Editing a nanobody against a bacterial TNase-like protein

The target is a TNase-like domain-containing protein from bacteria.

Target sequence: MIGAVIMCLVVAASDADTVRCADGRRVRLAGISALERDGSCNSRPYCPAMRHKQAQPIAARLTLGRTIAFRVVGKSYDRDVGENKALRCALVQSGAAVEWPRYMRRYRLRGCGR

Starting nanobody, numbered sequentially along its chain: QVQLQESGGGLVQAGGSLRLSCAASGHTIIDYIVGWFRQAPGKEREFVGAISPSEGSTSYADSVKDRFTISRDNAKNTVYLEMNNLKPEDTAVYYCAAQLLEIGILSPNDDTQYWGQGTQVTVSS

Backbone model:
Amino acid sequence: MIGAVIMCLVVAASDADTVRCADGRRVRLAGISALERDGSCNSRPYCPAMRHKQAQPIAARLTLGRTIAFRVVGKSYDRDVGENKALRCALVQSGAAVEWPRYMRRYRLRGCGR
Amino acid sequence: QVQLQESGGGLVQAGGSLRLSCAASGHTIIDYIVGWFRQAPGKEREFVGAISPSEGSTSYADSVKDRFTISRDNAKNTVYLEMNNLKPEDTAVYYCAAQLLEIGILSPNDDTQYWGQGTQVTVSS
């Protein structure tokens, strides 16, 4: 339901751009990209330098055991695409993710650093 | 600026019900996410459930799902926790906490959130 706010008790952070909620829901973080486990990047040339092994623990520290409000801005396969600016900007500032301009514009998201 | 006060705790038999209230003063909580946490003796504070401001979207810990219900009454500036089918393991001090939706993150140990003083719930077998 695009436009709705969902409340997510985070029980898993499989990588730096996706979390799983206690109710089974998966949320893809809007407007950012993190490296895949194998180092691949689908957002070229907007790819973080930080590898999954380093990025995932940062994302876990920022999310696990917390309840996060996400504004649903889209859908990607079986995941809601969710926006939370505080979380997005914490991940970008840590280097675990980068903003992906195509989707920042698509979802009308404000940037983190300026 | 927001003061939170829990009420409605007490002693109840296993299988019974209680309704807790989290009354806010000093400022409206209409734009806040509100959560319930609990802490049993010797244990860490744990998340119970939370409610969003506008559409009332909720989230619950698995241990209380289908037994506990959170609701809000913005006109009374109050959030409720209805607890049904209570078990001895639900015995704890219950706290409410509030955070602006624009921040949108609730944690069991974040001092930047507004916290109530807690209310004791004791479930006897």

Every structure and binding effect described here is inferred by computation, not measured.

1. The starting nanobody, which serves as the reference, receives I to L at position 33, A to L at 50, L to I at 101 and L to N at 106. Computed binding goes down sharply. In the reference, binder I33 rests against target M7, and the backbone of binder L106 hydrogen-bonds to that of target T67. Binder A50 grazes those same target residues, so leucine might crowd them, but the design has no reliable pose in which to check this.

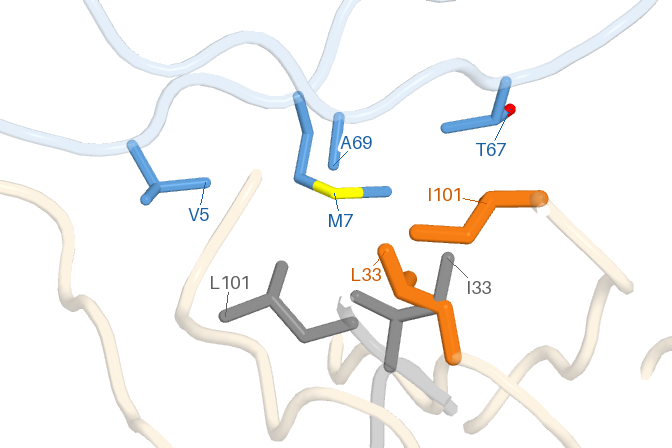
The edits at 33 and 101 near target V5, M7, T67 and A69, with old side chains gray, new ones orange and target residues blue. Each close-up shows one of several predicted models, with close polar atoms joined by dashes; the text counts only contacts that most of the models share.

2. From the same reference, the edits are G to Y at position 104 and L to R at 106. Computed binding drops steeply, and no dependable pose emerges. In the reference, these CDR3 residues pair backbone to backbone with target strand residues A69 and T67, respectively. Glycine allows a close approach that a tyrosine ring may obstruct.

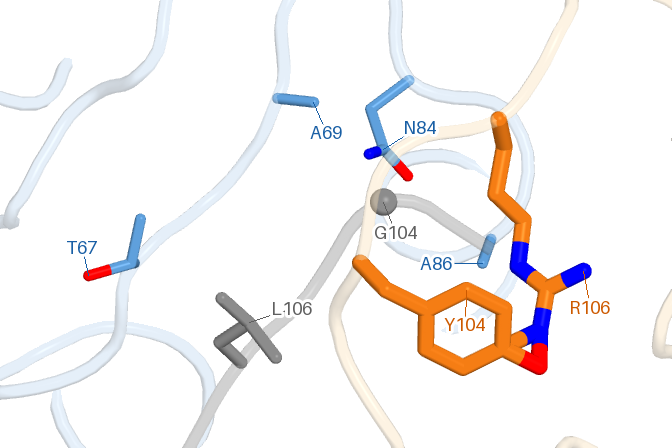
The edits at 104 and 106, with target T67, A69, N84 and A86.

3. This design combines A to S at position 50, S to L at 52, L to F at 101 and L to V at 106. Computed binding goes far down. The nanobody sits differently: its residue 52 leaves target M7 for R61, its F101 meets target R61, L62 and R66, and its S50 hydrogen-bonds to target S94. These new contacts apparently cannot replace the old arrangement, including the backbone bond to target T67.

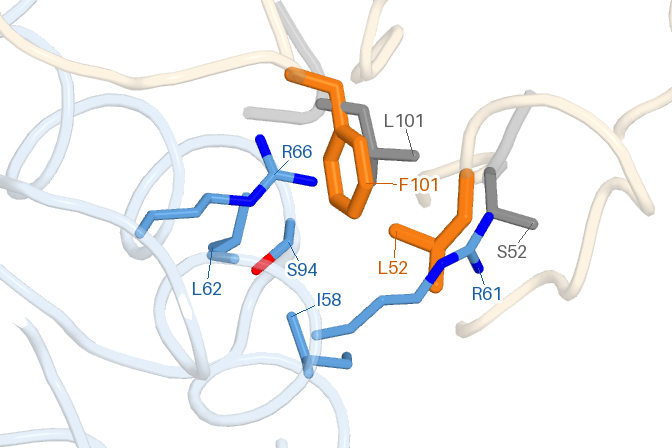
The edits at 101 and 52, with the old binder laid onto the new pose near target R61, L62, R66 and S94.

4. The edits are A to M at position 50, I to P at 51, S to G at 57 and I to F at 103. The result is a large fall in computed binding. In the reference, binder S57 hydrogen-bonds to the backbone of target V5, and the backbone of binder I103 bonds to target N84. The design cannot be placed with confidence. Proline, lacking an amide hydrogen, may disturb the strand leading into CDR2.

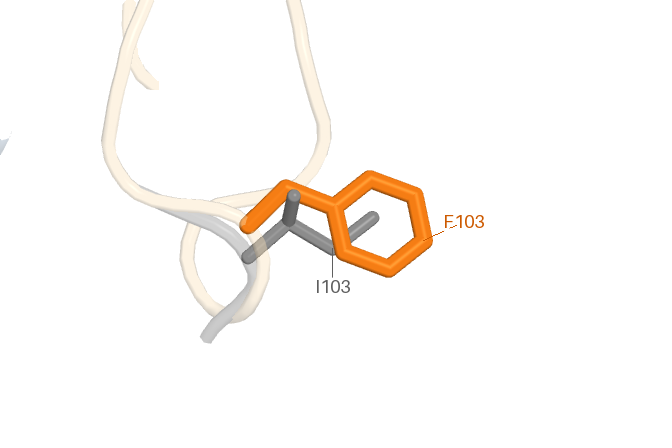
I to F at position 103, laid onto the reference pose, with no target residue near enough to draw.

5. With I to V at position 33, A to L at 50, E to F at 55 and S to A at 107, computed binding goes down heavily. Valine offers target M7 less surface than isoleucine, and alanine lacks the hydroxyl of binder S107, a hydrogen-bond partner of target R66. Crowding at binder position 50 is also possible, but no trustworthy pose distinguishes these explanations.

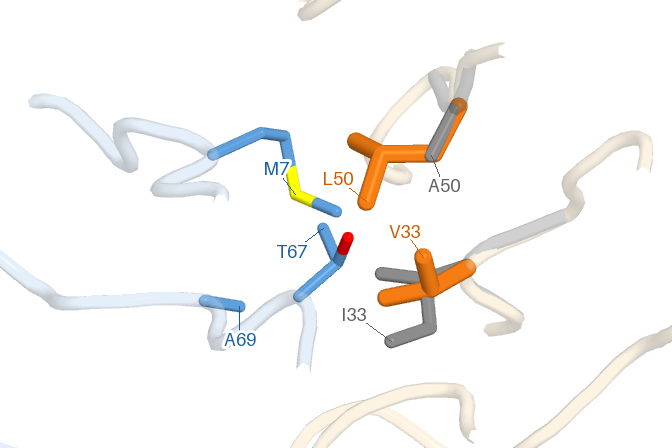
The edits at 50 and 33, laid onto the reference pose beside target M7, T67 and A69.

6. This design takes S to G at position 57 and S to L at 59. Computed binding goes up, and it becomes the reference. Binder L59 trades serine's hydrogen bond to the backbone of target L9 for packing against that residue, while staying against target M7. Binder G57 loses the bond to target V5, and binder I33 eases away from target M7. Leucine plausibly suits this nonpolar patch, although either edit could supply the gain.

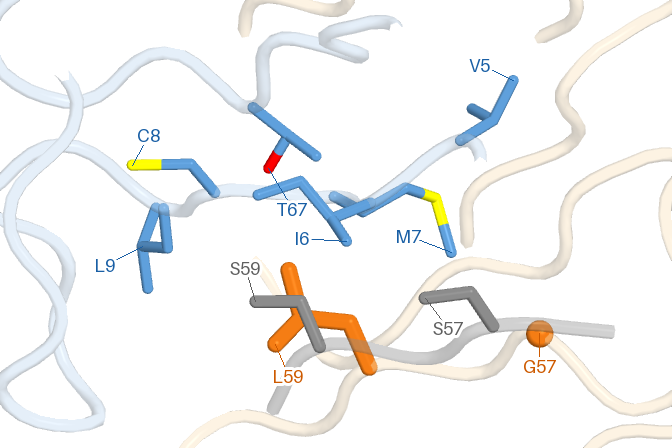
The edits at 59 and 57, with target V5, M7, L9 and T67.

7. The new reference receives I to S at position 30, L to S at 59, Q to E at 99 and L to D at 100. Computed binding falls a long way. Binder residue 59 stops packing against target L9, while the other edited positions have no steady contact before or after. The target is rich in arginine, so simple repulsion of the added acids seems unlikely; they may instead unsettle CDR3.

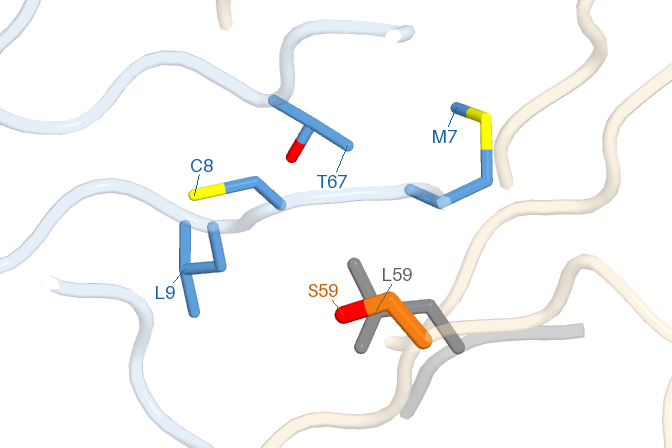
L to S at position 59, with target M7, C8, L9 and T67.

8. Pairing I to E at position 33 with L to V at 101 sends computed binding far down. The reference's I33 lightly touches target M7 and A69, and its L101 brushes target V5 and A69. No credible pose results, perhaps because a carboxylate is costly to place against such nonpolar side chains.

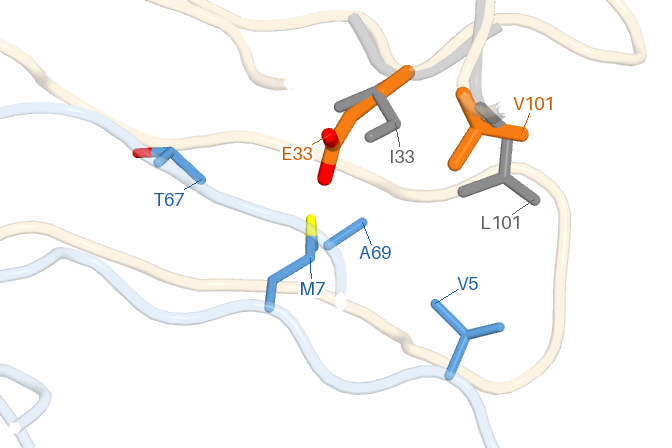
The edits at 101 and 33, laid onto the reference pose near target V5, M7, T67 and A69.

9. The edits are S to A at position 54, L to V at 59, L to I at 101 and G to A at 104. Computed binding goes down greatly. Binder A104 keeps the backbone bonds to target A69 and N84, and binder I101 settles against target V5. However, binder V59 no longer packs against target L9, and the hydrogen bonds from binder I103 to target N84 and binder S107 to target R66 disappear. Those losses may outweigh the added packing.

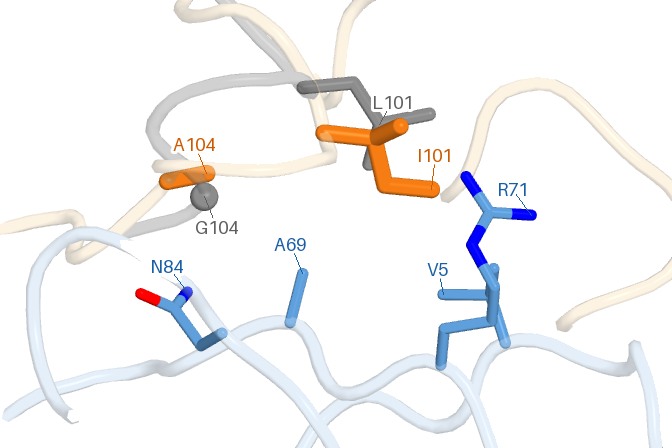
The edits at 104 and 101, with target V5, A69, R71 and N84.

10. This design carries E to G at position 55, L to S at 59, and D to G at both 110 and 111. Computed binding rises, making it the reference, with G57 retained. None of the removed acids had a steady target contact, nor do the glycines. Binder S59 gives up leucine's packing against target L9, and binder S107 loses its hydrogen bond to target R66. Meanwhile, binder I33 regains target M7, and binder S52 and L101 close on target V5. The glycines may act indirectly by letting the loops settle, but no edit is isolated.

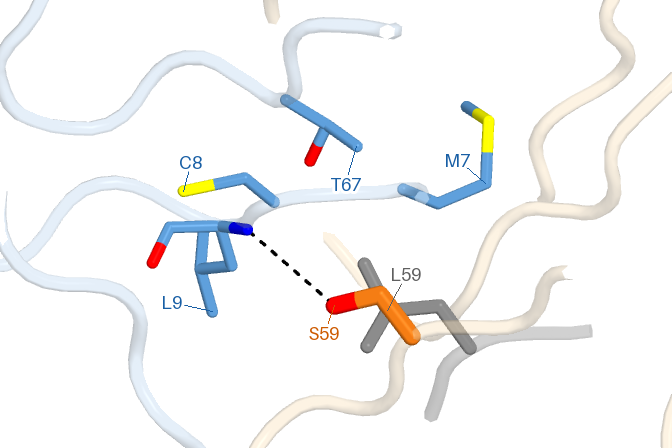
L to S at position 59, beside target M7, C8, L9 and T67.

11. Applied to this reference, S to V at position 59 and L to Q at 106 bring computed binding down sharply. Binder S59 had lain against target M7, and binder L106 had paired with the backbone of target T67. Glutamine could in principle make the same bond, and without a reliable pose the contacts leave the loss unexplained.

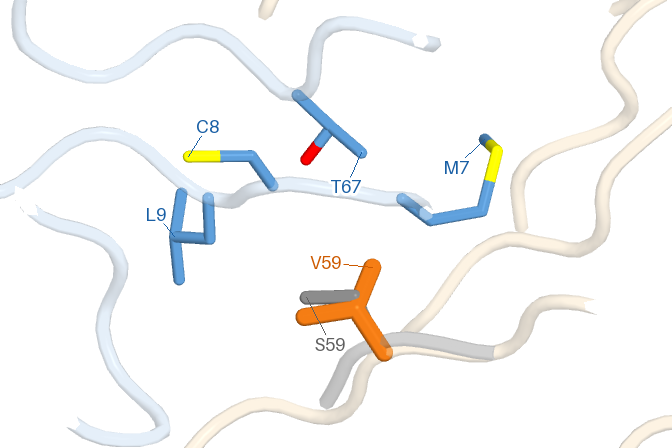
S to V at position 59, with target M7, C8, L9 and T67.

12. The edits are A to V at position 50, I to P at 51, L to I at 101 and L to P at 106. Computed binding plunges, and placement becomes uncertain. Proline cannot donate a backbone hydrogen bond and restricts the chain's shape, so it may break the pairing between binder position 106 and target T67. The other edits could also contribute.

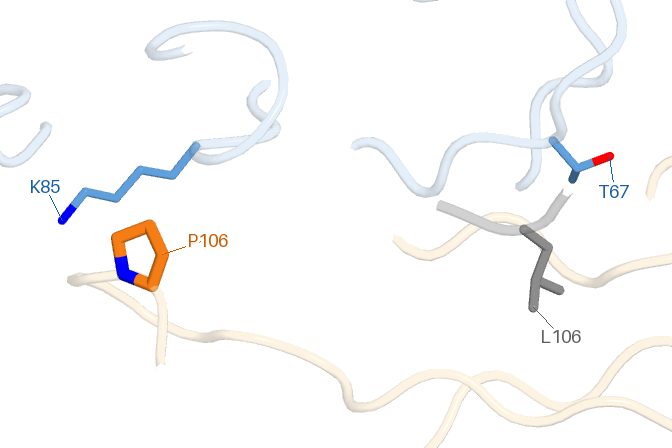
L to P at position 106, laid onto the reference pose near target T67 and K85.

13. This design has I to W at position 33, I to F at 51, S to Y at 59 and G to L at 104. Computed binding goes far down. Every edit adds bulk, either around target M7 or where the binder backbone meets target A69 and N84. Crowding is a reasonable inference, though no firm pose confirms it.

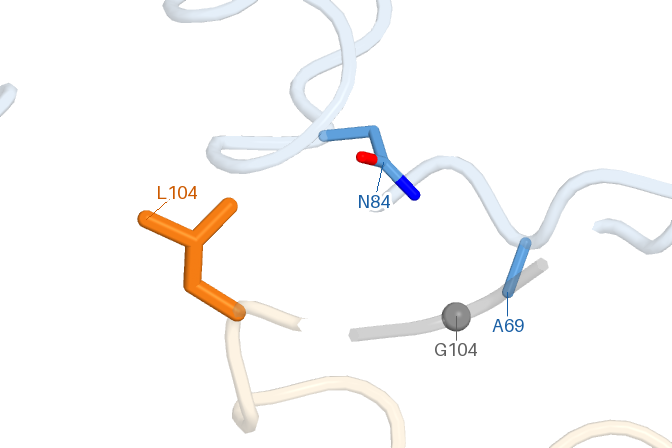
G to L at position 104, laid onto the reference pose beside target A69 and N84.

14. With L to M at position 106 and S to A at 107, computed binding holds about level, and the reference stays. Binder M106 preserves the backbone bond to target T67, and binder A107 rests against target R66 as serine does. Binder I105 adds contact with target L87, to no evident benefit. Backbone pairing can thus survive a similar side chain, and the serine hydroxyl appears dispensable here.

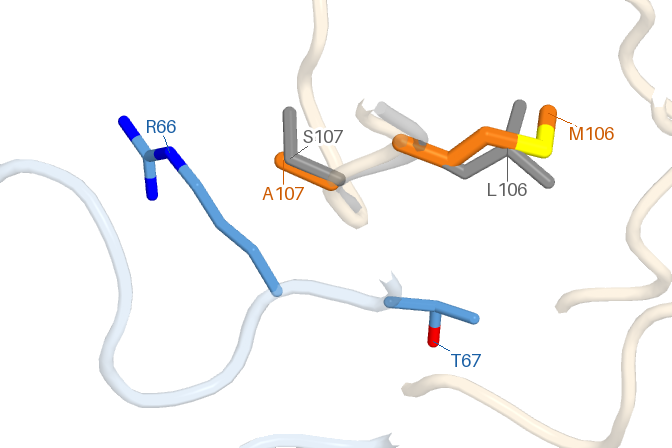
The edits at 106 and 107, with target R66 and T67.

15. The edits are S to R at position 52 and I to L at 103. A steep drop in computed binding follows, with no dependable pose. The reference's small S52 fits against target V5 and M7, where a long, charged arginine is probably hard to accommodate. The accompanying edit might also disturb the backbone bond to target N84.

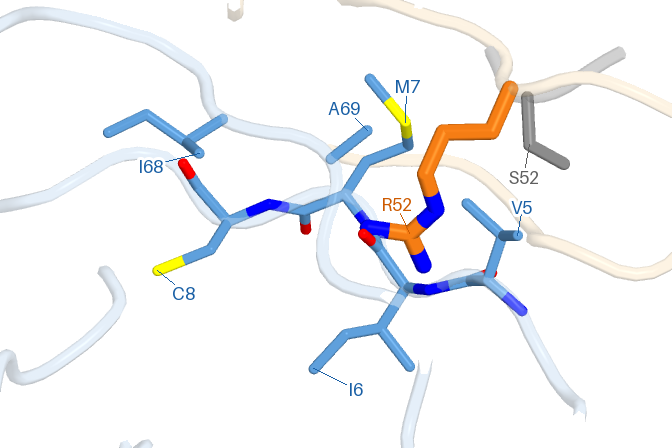
S to R at position 52, laid onto the reference pose near target V5, M7, I68 and A69.

16. This design combines S to L at position 52, S to R at 59, G to L at 104 and L to A at 106. Computed binding goes down severely. The reference's serines lie against target M7, and its G104 and L106 pair with target A69 and T67. Larger residues at 52, 59 and 104 may obstruct the binder's approach, but its new placement is unresolved.

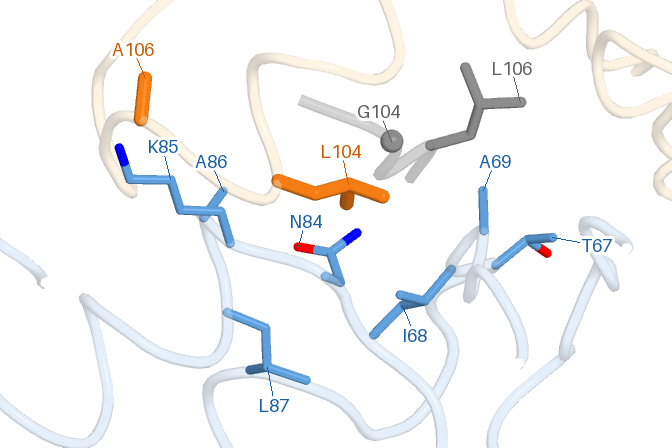
The edits at 104 and 106, laid onto the reference pose near target T67, I68, A69 and N84.

The best overall is design 10, with computed binding far above the start and a confidently predicted interface. It carries E to G at position 55, S to G at 57, and D to G at 110 and 111; position 59 has returned to serine.

Final sequence: QVQLQESGGGLVQAGGSLRLSCAASGHTIIDYIVGWFRQAPGKEREFVGAISPSGGGTSYADSVKDRFTISRDNAKNTVYLEMNNLKPEDTAVYYCAAQLLEIGILSPNGGTQYWGQGTQVTVSS

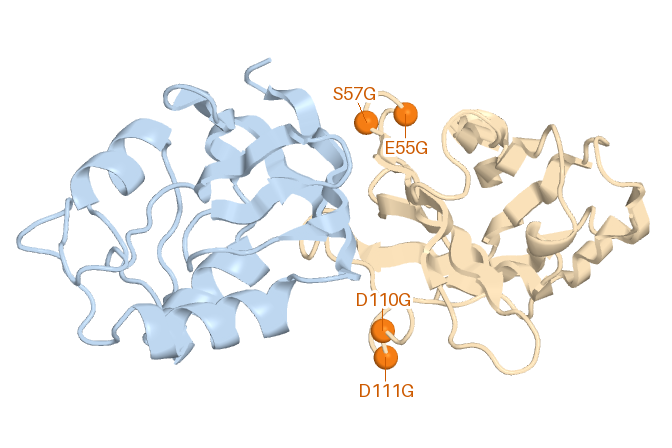
The whole final complex, with the target pale blue, the binder pale orange and side chains that differ from the start as orange spheres.

The predictions favor a binder whose CDR3 backbone pairs with the target's strand: binder G104 with target A69 and binder L106 with target T67, while binder I103 and G104 hydrogen-bond to target N84. Glycine is the safest choice at 104, and leucine or methionine serves at 106. Binder I105 supplies nonpolar packing against target R66 and I68, with a small serine or alanine at 107 also meeting that arginine.

They also favor covering target V5, M7 and L9 with the binder's hydrophobic I33, F47 and L101, a small serine at 52, and serine or leucine at 59. Glycines at binder positions 55, 57, 110 and 111 are favored as a group. Designs with charge or much more bulk at 33 or 52, larger residues at 50 or 104, proline at 51 or 106, or acids at 99 and 100 all fare poorly in computation, though these cautions rest on edits made in combination.